Biochemist: How does our starting design, a 63-residue minibinder, sit on its target, a beta-ketoacyl synthase N-terminal domain-containing protein from unclassified Bacteroidota?

Target: MINIDIQKRVEINKNTILVNGIESFSYTENNDFNLFIKSIYKSLNINYPKFYKMSNLCKLGFIASEVLLKDINLTSIDKNKVGVILSNFSSSLQIDIEYQNTIKNIPSPGVFVYTLPNIITGEICIRNGFRGEELFLIQKNFNKEFIFNYVENLFIEGNTTLCISGWVEFDSLGIYHADLYLLKKITLK

Starting binder: SKELEELKELARQMKEAIKTGKATLEIAAFYMKKMSKLLLKIGDKMEAFKVFREANKAYKAFR

Backbone model:
């Protein structure tokens, strides 16, 4: 049977990064997210100018993925088989806001601005050349067990051998949390 | 469930609109947003995730 191996876990909240549960970075000068996330970008020596134009939510997901993939050897990986599956709840509120604005201001109910949160998964895929499964889900809570079962099913299908999956949240109060896993397919002998 | 059948119908409608050339990017995005909200209401059910996954594939191929 196919099993999942957790290669790495990255958590980001409260100006702190944990890698596999161990603090790897903390920004204690103030609680400004923009200063925090930029300091990580610089410390990782990233050269991706589009970063500065990303939303805070997208910056969070992008940086979490960079930390997650740091020191991971991707040279032997088939990038057509690398998936990115992320979720949050705040995108539900964004859709509600857009729907209410459409009702008030647009004569045709079928026209909405395209603002799906798949921009986060898209930037991660573009940055890394990943061309596998790309999915962003709106969920009430991060349900790790359910998502891991879903990724296991992808591994069984045979079209995915490595997957970034987890939770990326930045709410309207500025409270944020990223919890990302790098999951690898293992074939038991 | 009633919500799962609604999700399937939305996916079918979006694919049909794409196939017949009646979809614009805005129309397809509307379907995806509505399905996303419905999936949230259904909760963590594997069959619903599979329906949404296939709809998402059609959407990405279209855009």
């Amino acid at each position: 049977m196919i099993n999942i191996d957790i290669q790495k876990r990255v958590e980001i909240n409260k100006n702190t990064i944990l890698v596999n549960g161990i603090e790897s970075f903390s920004y204690t000068e103030n609680n400004d997210f923009n200063l925090f996330i930029k300091s990580i970008y610089k410390s990782l020596n990233i050269n991706y100018p589009k970063f500065y134009k990303m939303s805070n939510l997208c910056k969070l997901g992008f940086i979490a993925s960079e930390v997650l993939l740091k020191d991971i050897n991707l040279t032997s990986i088939d990038k057509n088989k690398v998936g990115v599956i992320l979720s949050n709840f705040s995108s539900s509120l964004q859709i509600d806001i857009e729907y209410q604005n459409t009702i008030k201001n647009i004569p045709s109910p079928g026209v909405f601005v395209y603002t799906l949160p798949n921009i986060i998964t898209g930037e991660i895929c573009i940055r890394n050349g990943f061309r596998g499964e790309e999915l962003f889900l709106i969920q009430k809570n991060f349900n790790k067990e359910f998502i891991f079962n879903y990724v296991e099913n992808l591994f069984i299908e045979g079209n995915t051998t490595l997957c970034i999956s987890g939770w990326v949240e930045f709410d309207s109060l500025g409270i944020y949390h990223a919890d990302l896993y790098l999951l690898k397919k293992i074939t038991l002998k | 469930s009633k919500e799962l059948e609604e999700l399937k119908e939305l996916a079918r409608q979006m694919k049909e609109a794409i196939k017949t050339g009646k979809a614009t990017l805005e129309i397809a995005a509307f379907y995806m947003k509505k399905m996303s909200k419905l999936l949230l209401k259904i909760g963590d059910k594997m069959e619903a995730f599979k329906v949404f996954r296939e709809a998402n594939k059609a959407y990405k191929a279209f855009r």

Structural biologist: Its second helix lies against target Phe89, Ile95 and Ile138. Its third covers a hydrophobic patch including target Leu137, Phe146 and Tyr150, and forms salt bridges with target Glu133, Glu134 and Glu157. All structures and binding effects here are computed, not measured.

Biochemist: What does Ser36→Gln + Lys45→Asn do to the binder in round one?

Structural biologist: It far outperforms the start in silico and becomes the current lead. Gln36 keeps serine's contact with target Ile138, reaches Pro117 and hydrogen-bonds to the Phe136 backbone. Binder position 45 only grazes target Phe146 either way. Glutamine's longer reach may help, but neither substitution is tested alone.

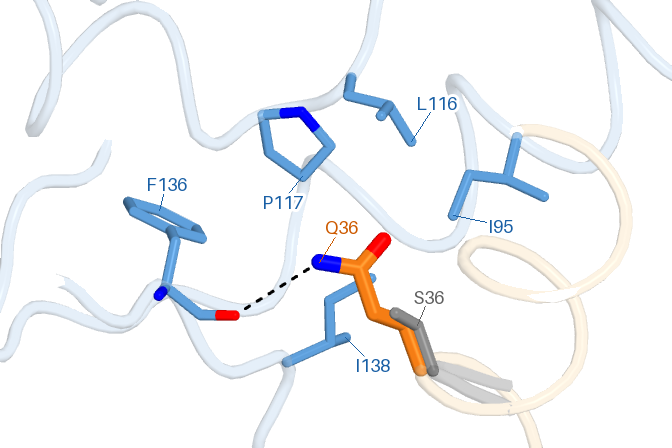
Ser36→Gln, with the old side chain gray, the new one orange, and target residues including Pro117, Phe136 and Ile138 blue. Dashes in these pictures mark polar contacts in a single prediction; only those that persist from model to model count as bonds in the text.

Biochemist: And Phe52→Tyr + Asn56→Ser on that lead?

Structural biologist: The pair ranks worse and is dropped. Either ring at 52 rests on target Leu135 and Leu137, but Ser56 loses asparagine's hydrogen bond to the target Glu134 backbone. Serine may be too short, though the tyrosine could also contribute.

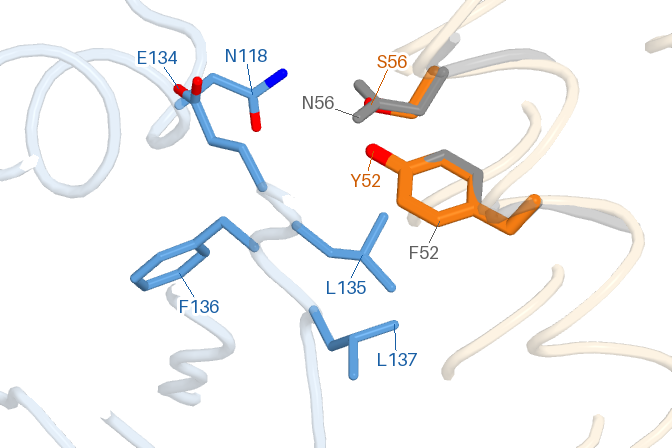
Phe52→Tyr + Asn56→Ser beside target Glu134, Leu135 and Leu137.

Biochemist: What about Lys57→Arg?

Structural biologist: It scores about level with the current lead, so lysine stays. Both form a salt bridge with target Glu133, suggesting that either positive side chain serves.

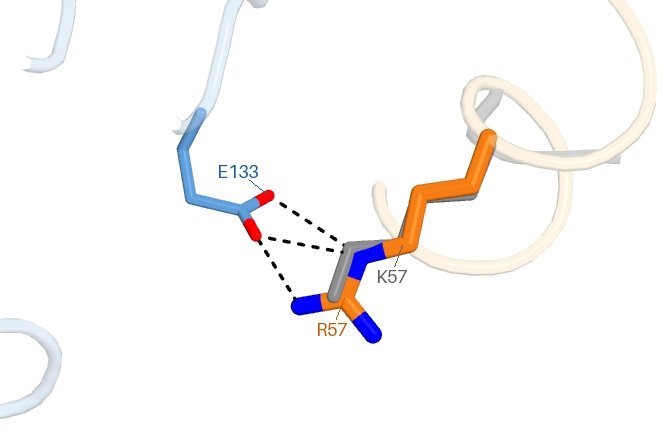
Lys57→Arg beside target Glu133.

Biochemist: How does Glu26→Leu + Lys33→Ile + Asn45→Gln + Met46→Lys fare?

Structural biologist: It underperforms the current lead in silico and is set aside. The pose shifts. Ile33 lacks lysine's salt bridge to target Glu98 and hydrogen bonds to Thr115 and the Phe112 backbone, while Lys46 leaves methionine's place against target Phe146, Asn149 and Tyr150. Leu26 now meets target Glu98 and Phe112, and Gln45 bonds to target Asn149. Their effects cannot be separated.

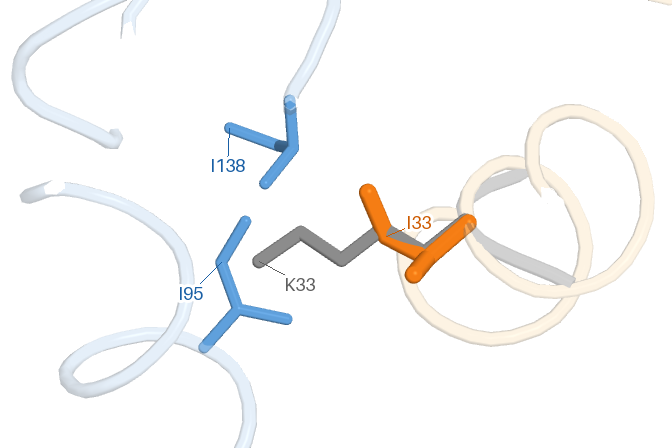
Lys33→Ile near target Ile95 and Ile138, with the old binder laid onto the new pose.

Biochemist: What happens with Phe49→Ile?

Structural biologist: This ranks better and becomes the current lead. Isoleucine keeps the ring's contacts with target Leu137, Phe146 and Tyr150, giving up Gln139 and Ile147. A smaller hydrophobic side chain may fit more comfortably, though the contacts alone don't explain the gain.

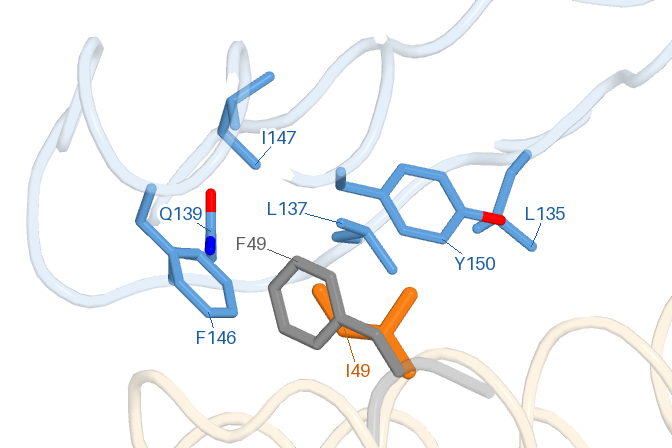
Phe49→Ile among target Leu137, Phe146 and Tyr150.

Biochemist: And Ala11→Leu + Gln36→Glu + Asp44→Glu + Lys60→Arg?

Structural biologist: Together they score above the current lead, and all are carried forward. Glu36 trades hydrogen bonds to target Asn118 and the Phe136 backbone for one to Ser91. Arg60 keeps the salt bridge to target Glu134 and adds a bond to the Asn118 backbone, plausibly through its broader charged group. Glu44 retains target Asn143 and Phe146, and position 11 still makes no lasting contact. The credit belongs to the set.

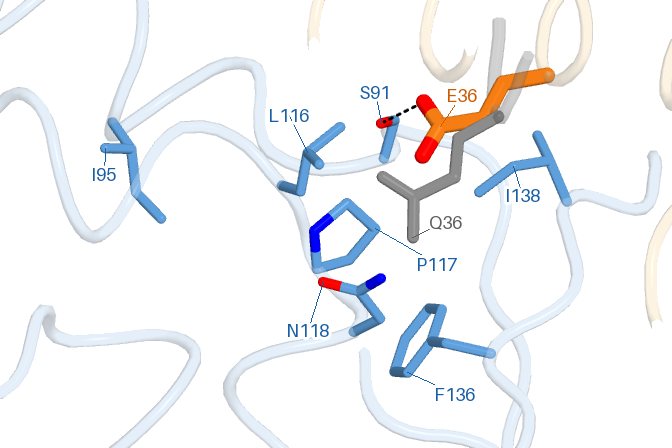
Gln36→Glu near target Ser91, Pro117, Asn118 and Ile138.

Biochemist: What comes of Leu40→Glu + Glu44→Asn + Ile49→Leu + Asn56→Ser?

Structural biologist: That round ranks far worse, leaving the current lead in place. No reliable binding arrangement is predicted, so the new contacts are unknown. Leu40 normally lies against target Phe89 and Ile138, where a charge could be costly, but the other substitutions may matter too.

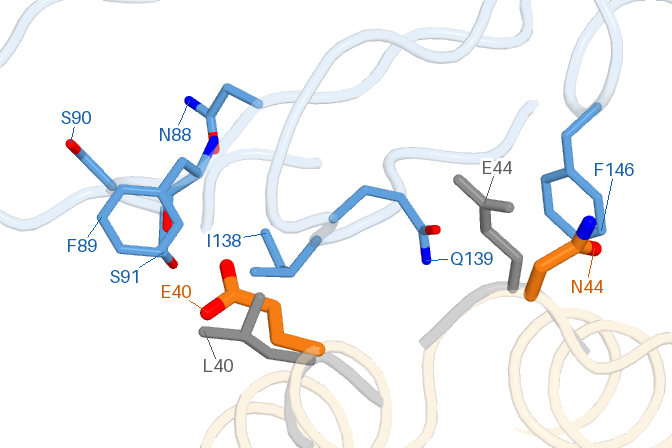
Leu40→Glu + Glu44→Asn near target Phe89, Ile138 and Phe146, with the variant laid onto the earlier design's pose.

Biochemist: How about Glu36→Phe + Asn56→Ala?

Structural biologist: It scores far below the current lead and cannot be placed with confidence. The new side chains cannot make Glu36's hydrogen bond to target Ser91 or Asn56's to target Asn118 and Glu134. Either loss, or the ring's bulk, might be responsible.

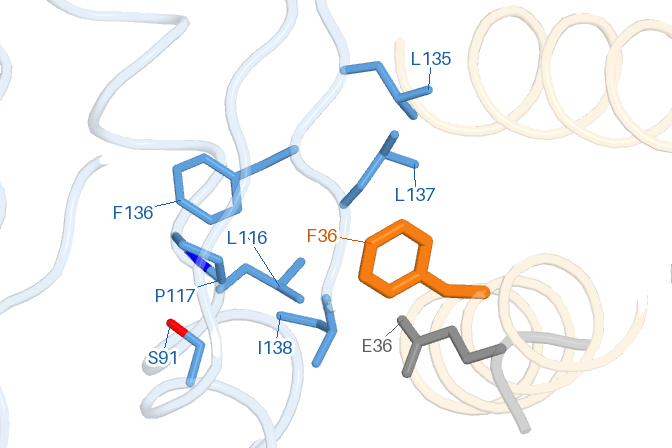
Glu36→Phe near target Ser91, Pro117 and Ile138.

Biochemist: And Lys33→Arg + Arg60→Phe?

Structural biologist: In silico, this underperforms the current lead by a wide margin. Arg33 bonds to target Thr115 but lacks lysine's links to Ser92 and Asp96. Phe60 still touches target Asn118 and Glu134, without the hydrogen bond or salt bridge. Added nonpolar contacts along the binder's second helix apparently don't compensate.

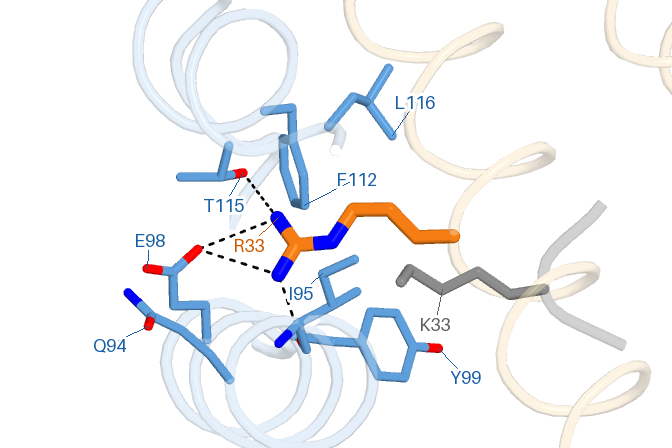
Lys33→Arg among target Ile95, Phe112, Thr115 and Leu116.

Biochemist: Where does Leu40→Pro + Met46→Lys + Ile49→Phe + Arg60→Lys land?

Structural biologist: It scores far below the current lead, with no dependable pose. Phe49 and Lys60 both occur in earlier designs that dock, so I suspect proline disrupting the second helix or Lys46 bringing charge to a hydrophobic patch. Neither is isolated here.

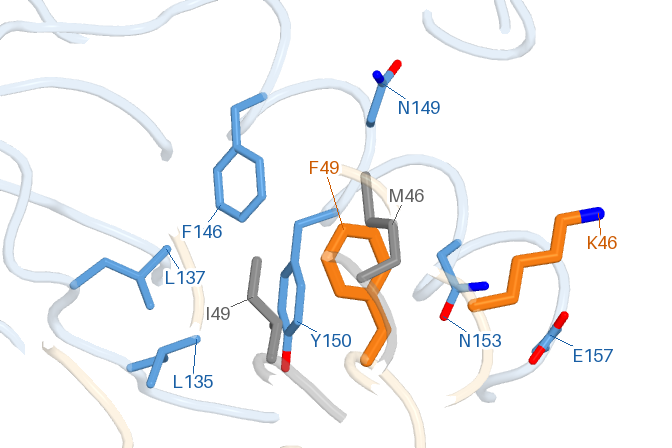
Ile49→Phe + Met46→Lys near target Leu137, Phe146 and Tyr150.

Biochemist: What does Leu40→Asp do by itself?

Structural biologist: It ranks far worse than the current lead, and its placement is uncertain. Leucine nestles against target Phe89, Ile138, Gln139 and Lys140. A short, charged aspartate probably covers that surface poorly and is costly to pull away from water.

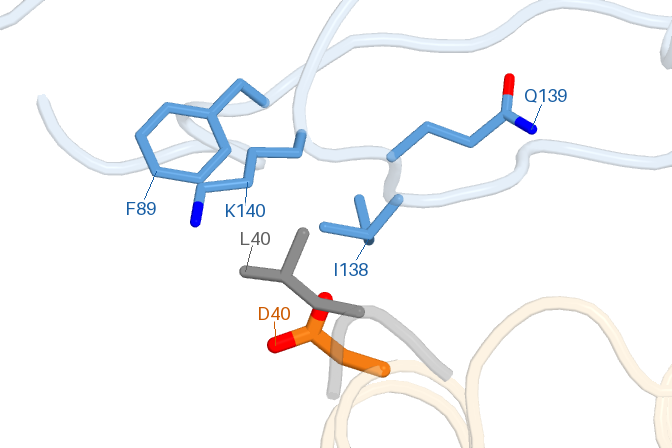
Leu40→Asp beside target Phe89, Ile138, Gln139 and Lys140.

Biochemist: And Gly43→Asp + Arg53→Gln + Asn56→Thr + Tyr59→Phe?

Structural biologist: The current lead far outperforms it in silico. Gln53 replaces salt bridges to target Glu133 and Glu157 with a hydrogen bond to Glu133, and Thr56 only brushes asparagine's partners. Asp43 has no persistent contact, while Phe59 stays on target Leu116. The polar losses are a plausible cause, though not separable.

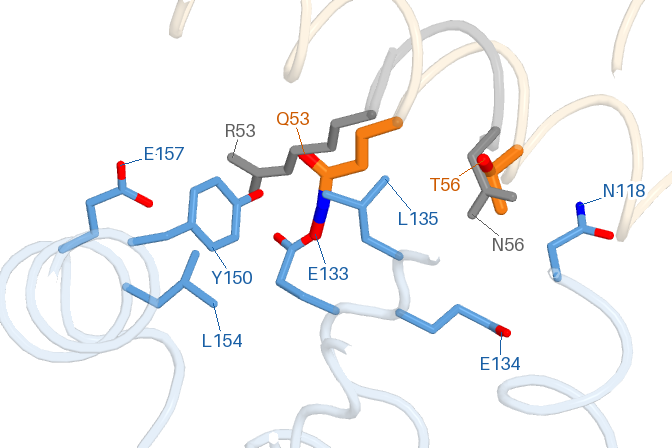
Arg53→Gln + Asn56→Thr near target Asn118, Glu133, Glu134 and Glu157.

Biochemist: How does Leu40→His compare?

Structural biologist: It scores far below the current lead. Histidine still meets target Phe89, Ile138 and Lys140 but loses Gln139, and binder Asn56 and Arg60 lose hydrogen bonding farther along. As with aspartate, a more polar side chain seems a poor match for leucine's site.

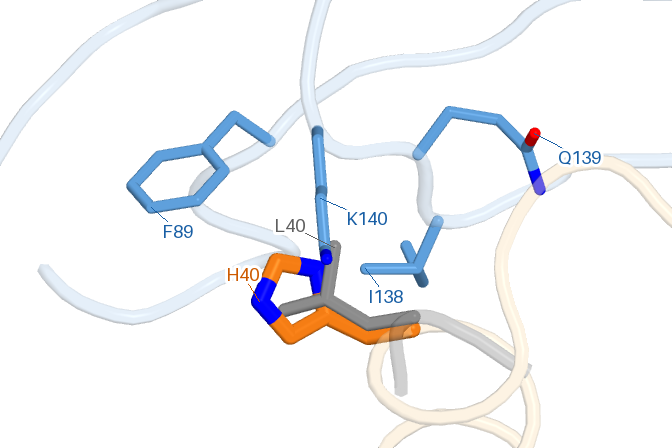
Leu40→His beside target Phe89, Ile138, Gln139 and Lys140.

Biochemist: What about Ile49→Lys?

Structural biologist: That ranks far worse than the current lead, and no trustworthy pose emerges. Isoleucine sits among target Leu137, Phe146 and Tyr150, so lysine would probably bury a charge in nonpolar surroundings.

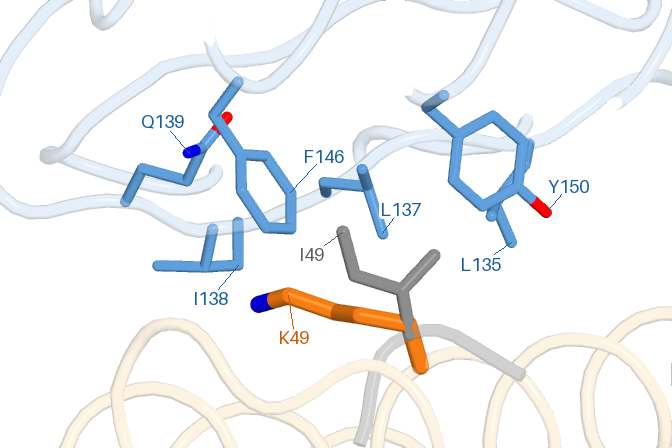
Ile49→Lys near target Leu137, Phe146 and Tyr150.

Biochemist: And the round with Leu39→Ile + Glu44→Asn + Ile49→Asn + Arg53→Tyr?

Structural biologist: It heavily underperforms the current lead in silico, with its docking unresolved. Asn49 makes a hydrophobic position polar, and Tyr53 removes the charge that pairs with target Glu133 and Glu157. Either could hurt, as could disturbing Leu39's contact with target Leu137 or Glu44's with target Asn143.

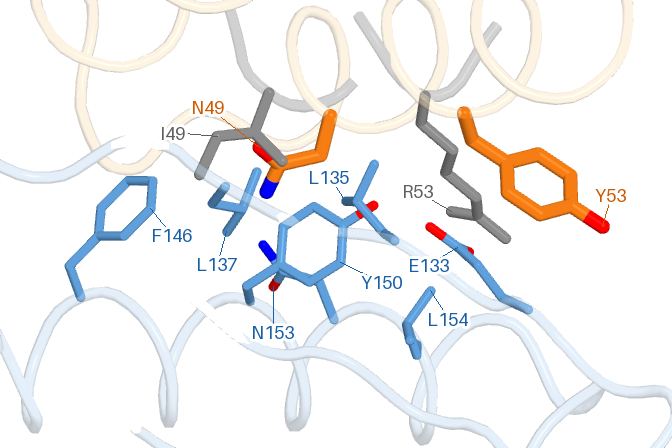
Arg53→Tyr + Ile49→Asn near target Glu133, Leu137, Phe146 and Tyr150.

Biochemist: What does Arg53→Leu do alone?

Structural biologist: The design scores far below the current lead. Leucine touches target Glu133 and Leu135 but cannot form arginine's salt bridges, and binder Lys57 loses its own bridge to target Glu133. This acidic patch appears to need a positive partner.

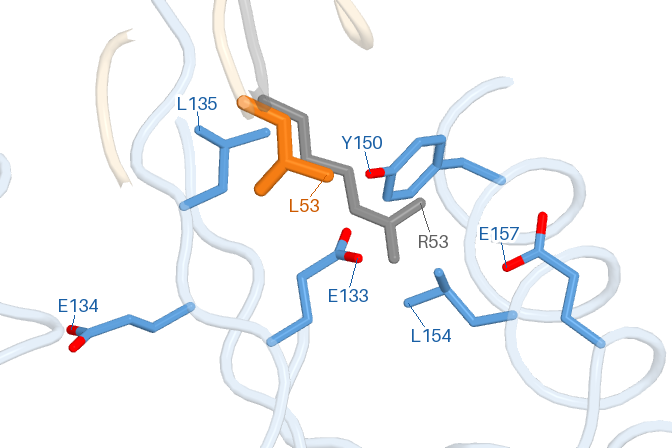
Arg53→Leu near target Glu133, Leu135 and Glu157.

Biochemist: And Glu44→Asp + Met46→Lys?

Structural biologist: The pair ranks far worse, so the current lead stands. The binder shifts, and Asp44 leaves target Asn143 for Asn149, close to the like charge of target Glu145. Lys46 loses methionine's aromatic neighbours and only skims target Asn153. Earlier leads tolerate Asp44, which points toward the lysine without proving it.

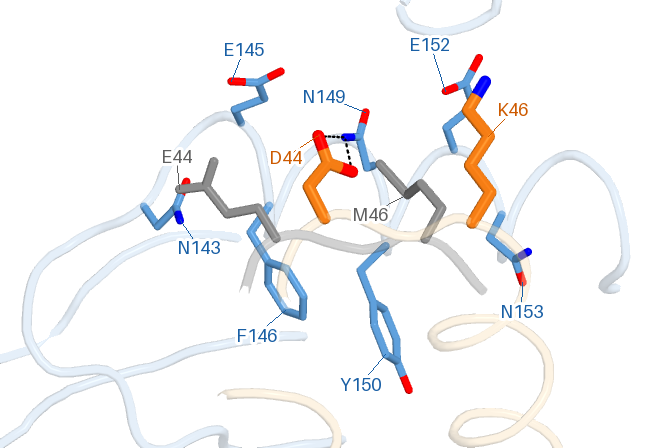
Glu44→Asp + Met46→Lys near target Glu145, Phe146, Asn149 and Asn153.

Biochemist: Which design is best overall?

Structural biologist: The lead from round six, which ranks far better than the start and has a confidently predicted interface. Relative to the start, it carries Ala11→Leu + Ser36→Glu + Asp44→Glu + Lys45→Asn + Phe49→Ile + Lys60→Arg.

Its sequence: SKELEELKELLRQMKEAIKTGKATLEIAAFYMKKMEKLLLKIGENMEAIKVFREANKAYRAFR

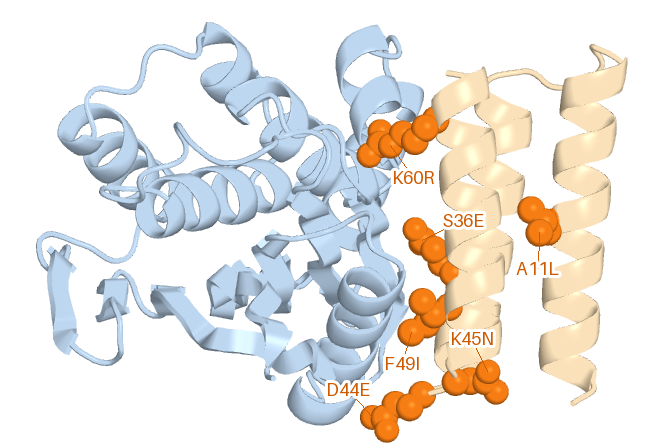
The whole final complex, with the target pale blue, the binder pale orange and side chains that differ from the start as orange spheres.

Biochemist: So what does this target want from a binder?

Structural biologist: The predictions favor a hydrophobic centre with polar partners around it. Single substitutions give the clearest evidence: Leu40 against target Phe89 and Ile138, Ile49 in preference to phenylalanine against target Leu137, Phe146 and Tyr150, and positive Arg53 by target Glu133 and Glu157. Binder position 57 accepts lysine or arginine.

Combined substitutions give more tentative support to Met46 on the target's aromatic patch, Lys33 by target Asp96, Glu36 bonding to target Ser91, and Asn56 and Arg60 engaging target Asn118 and Glu134. For predicted binding, avoid charged or polar side chains at binder positions 40 and 49, losing the positive charge at 53, and probably lysine at 46 or shorter side chains at 56.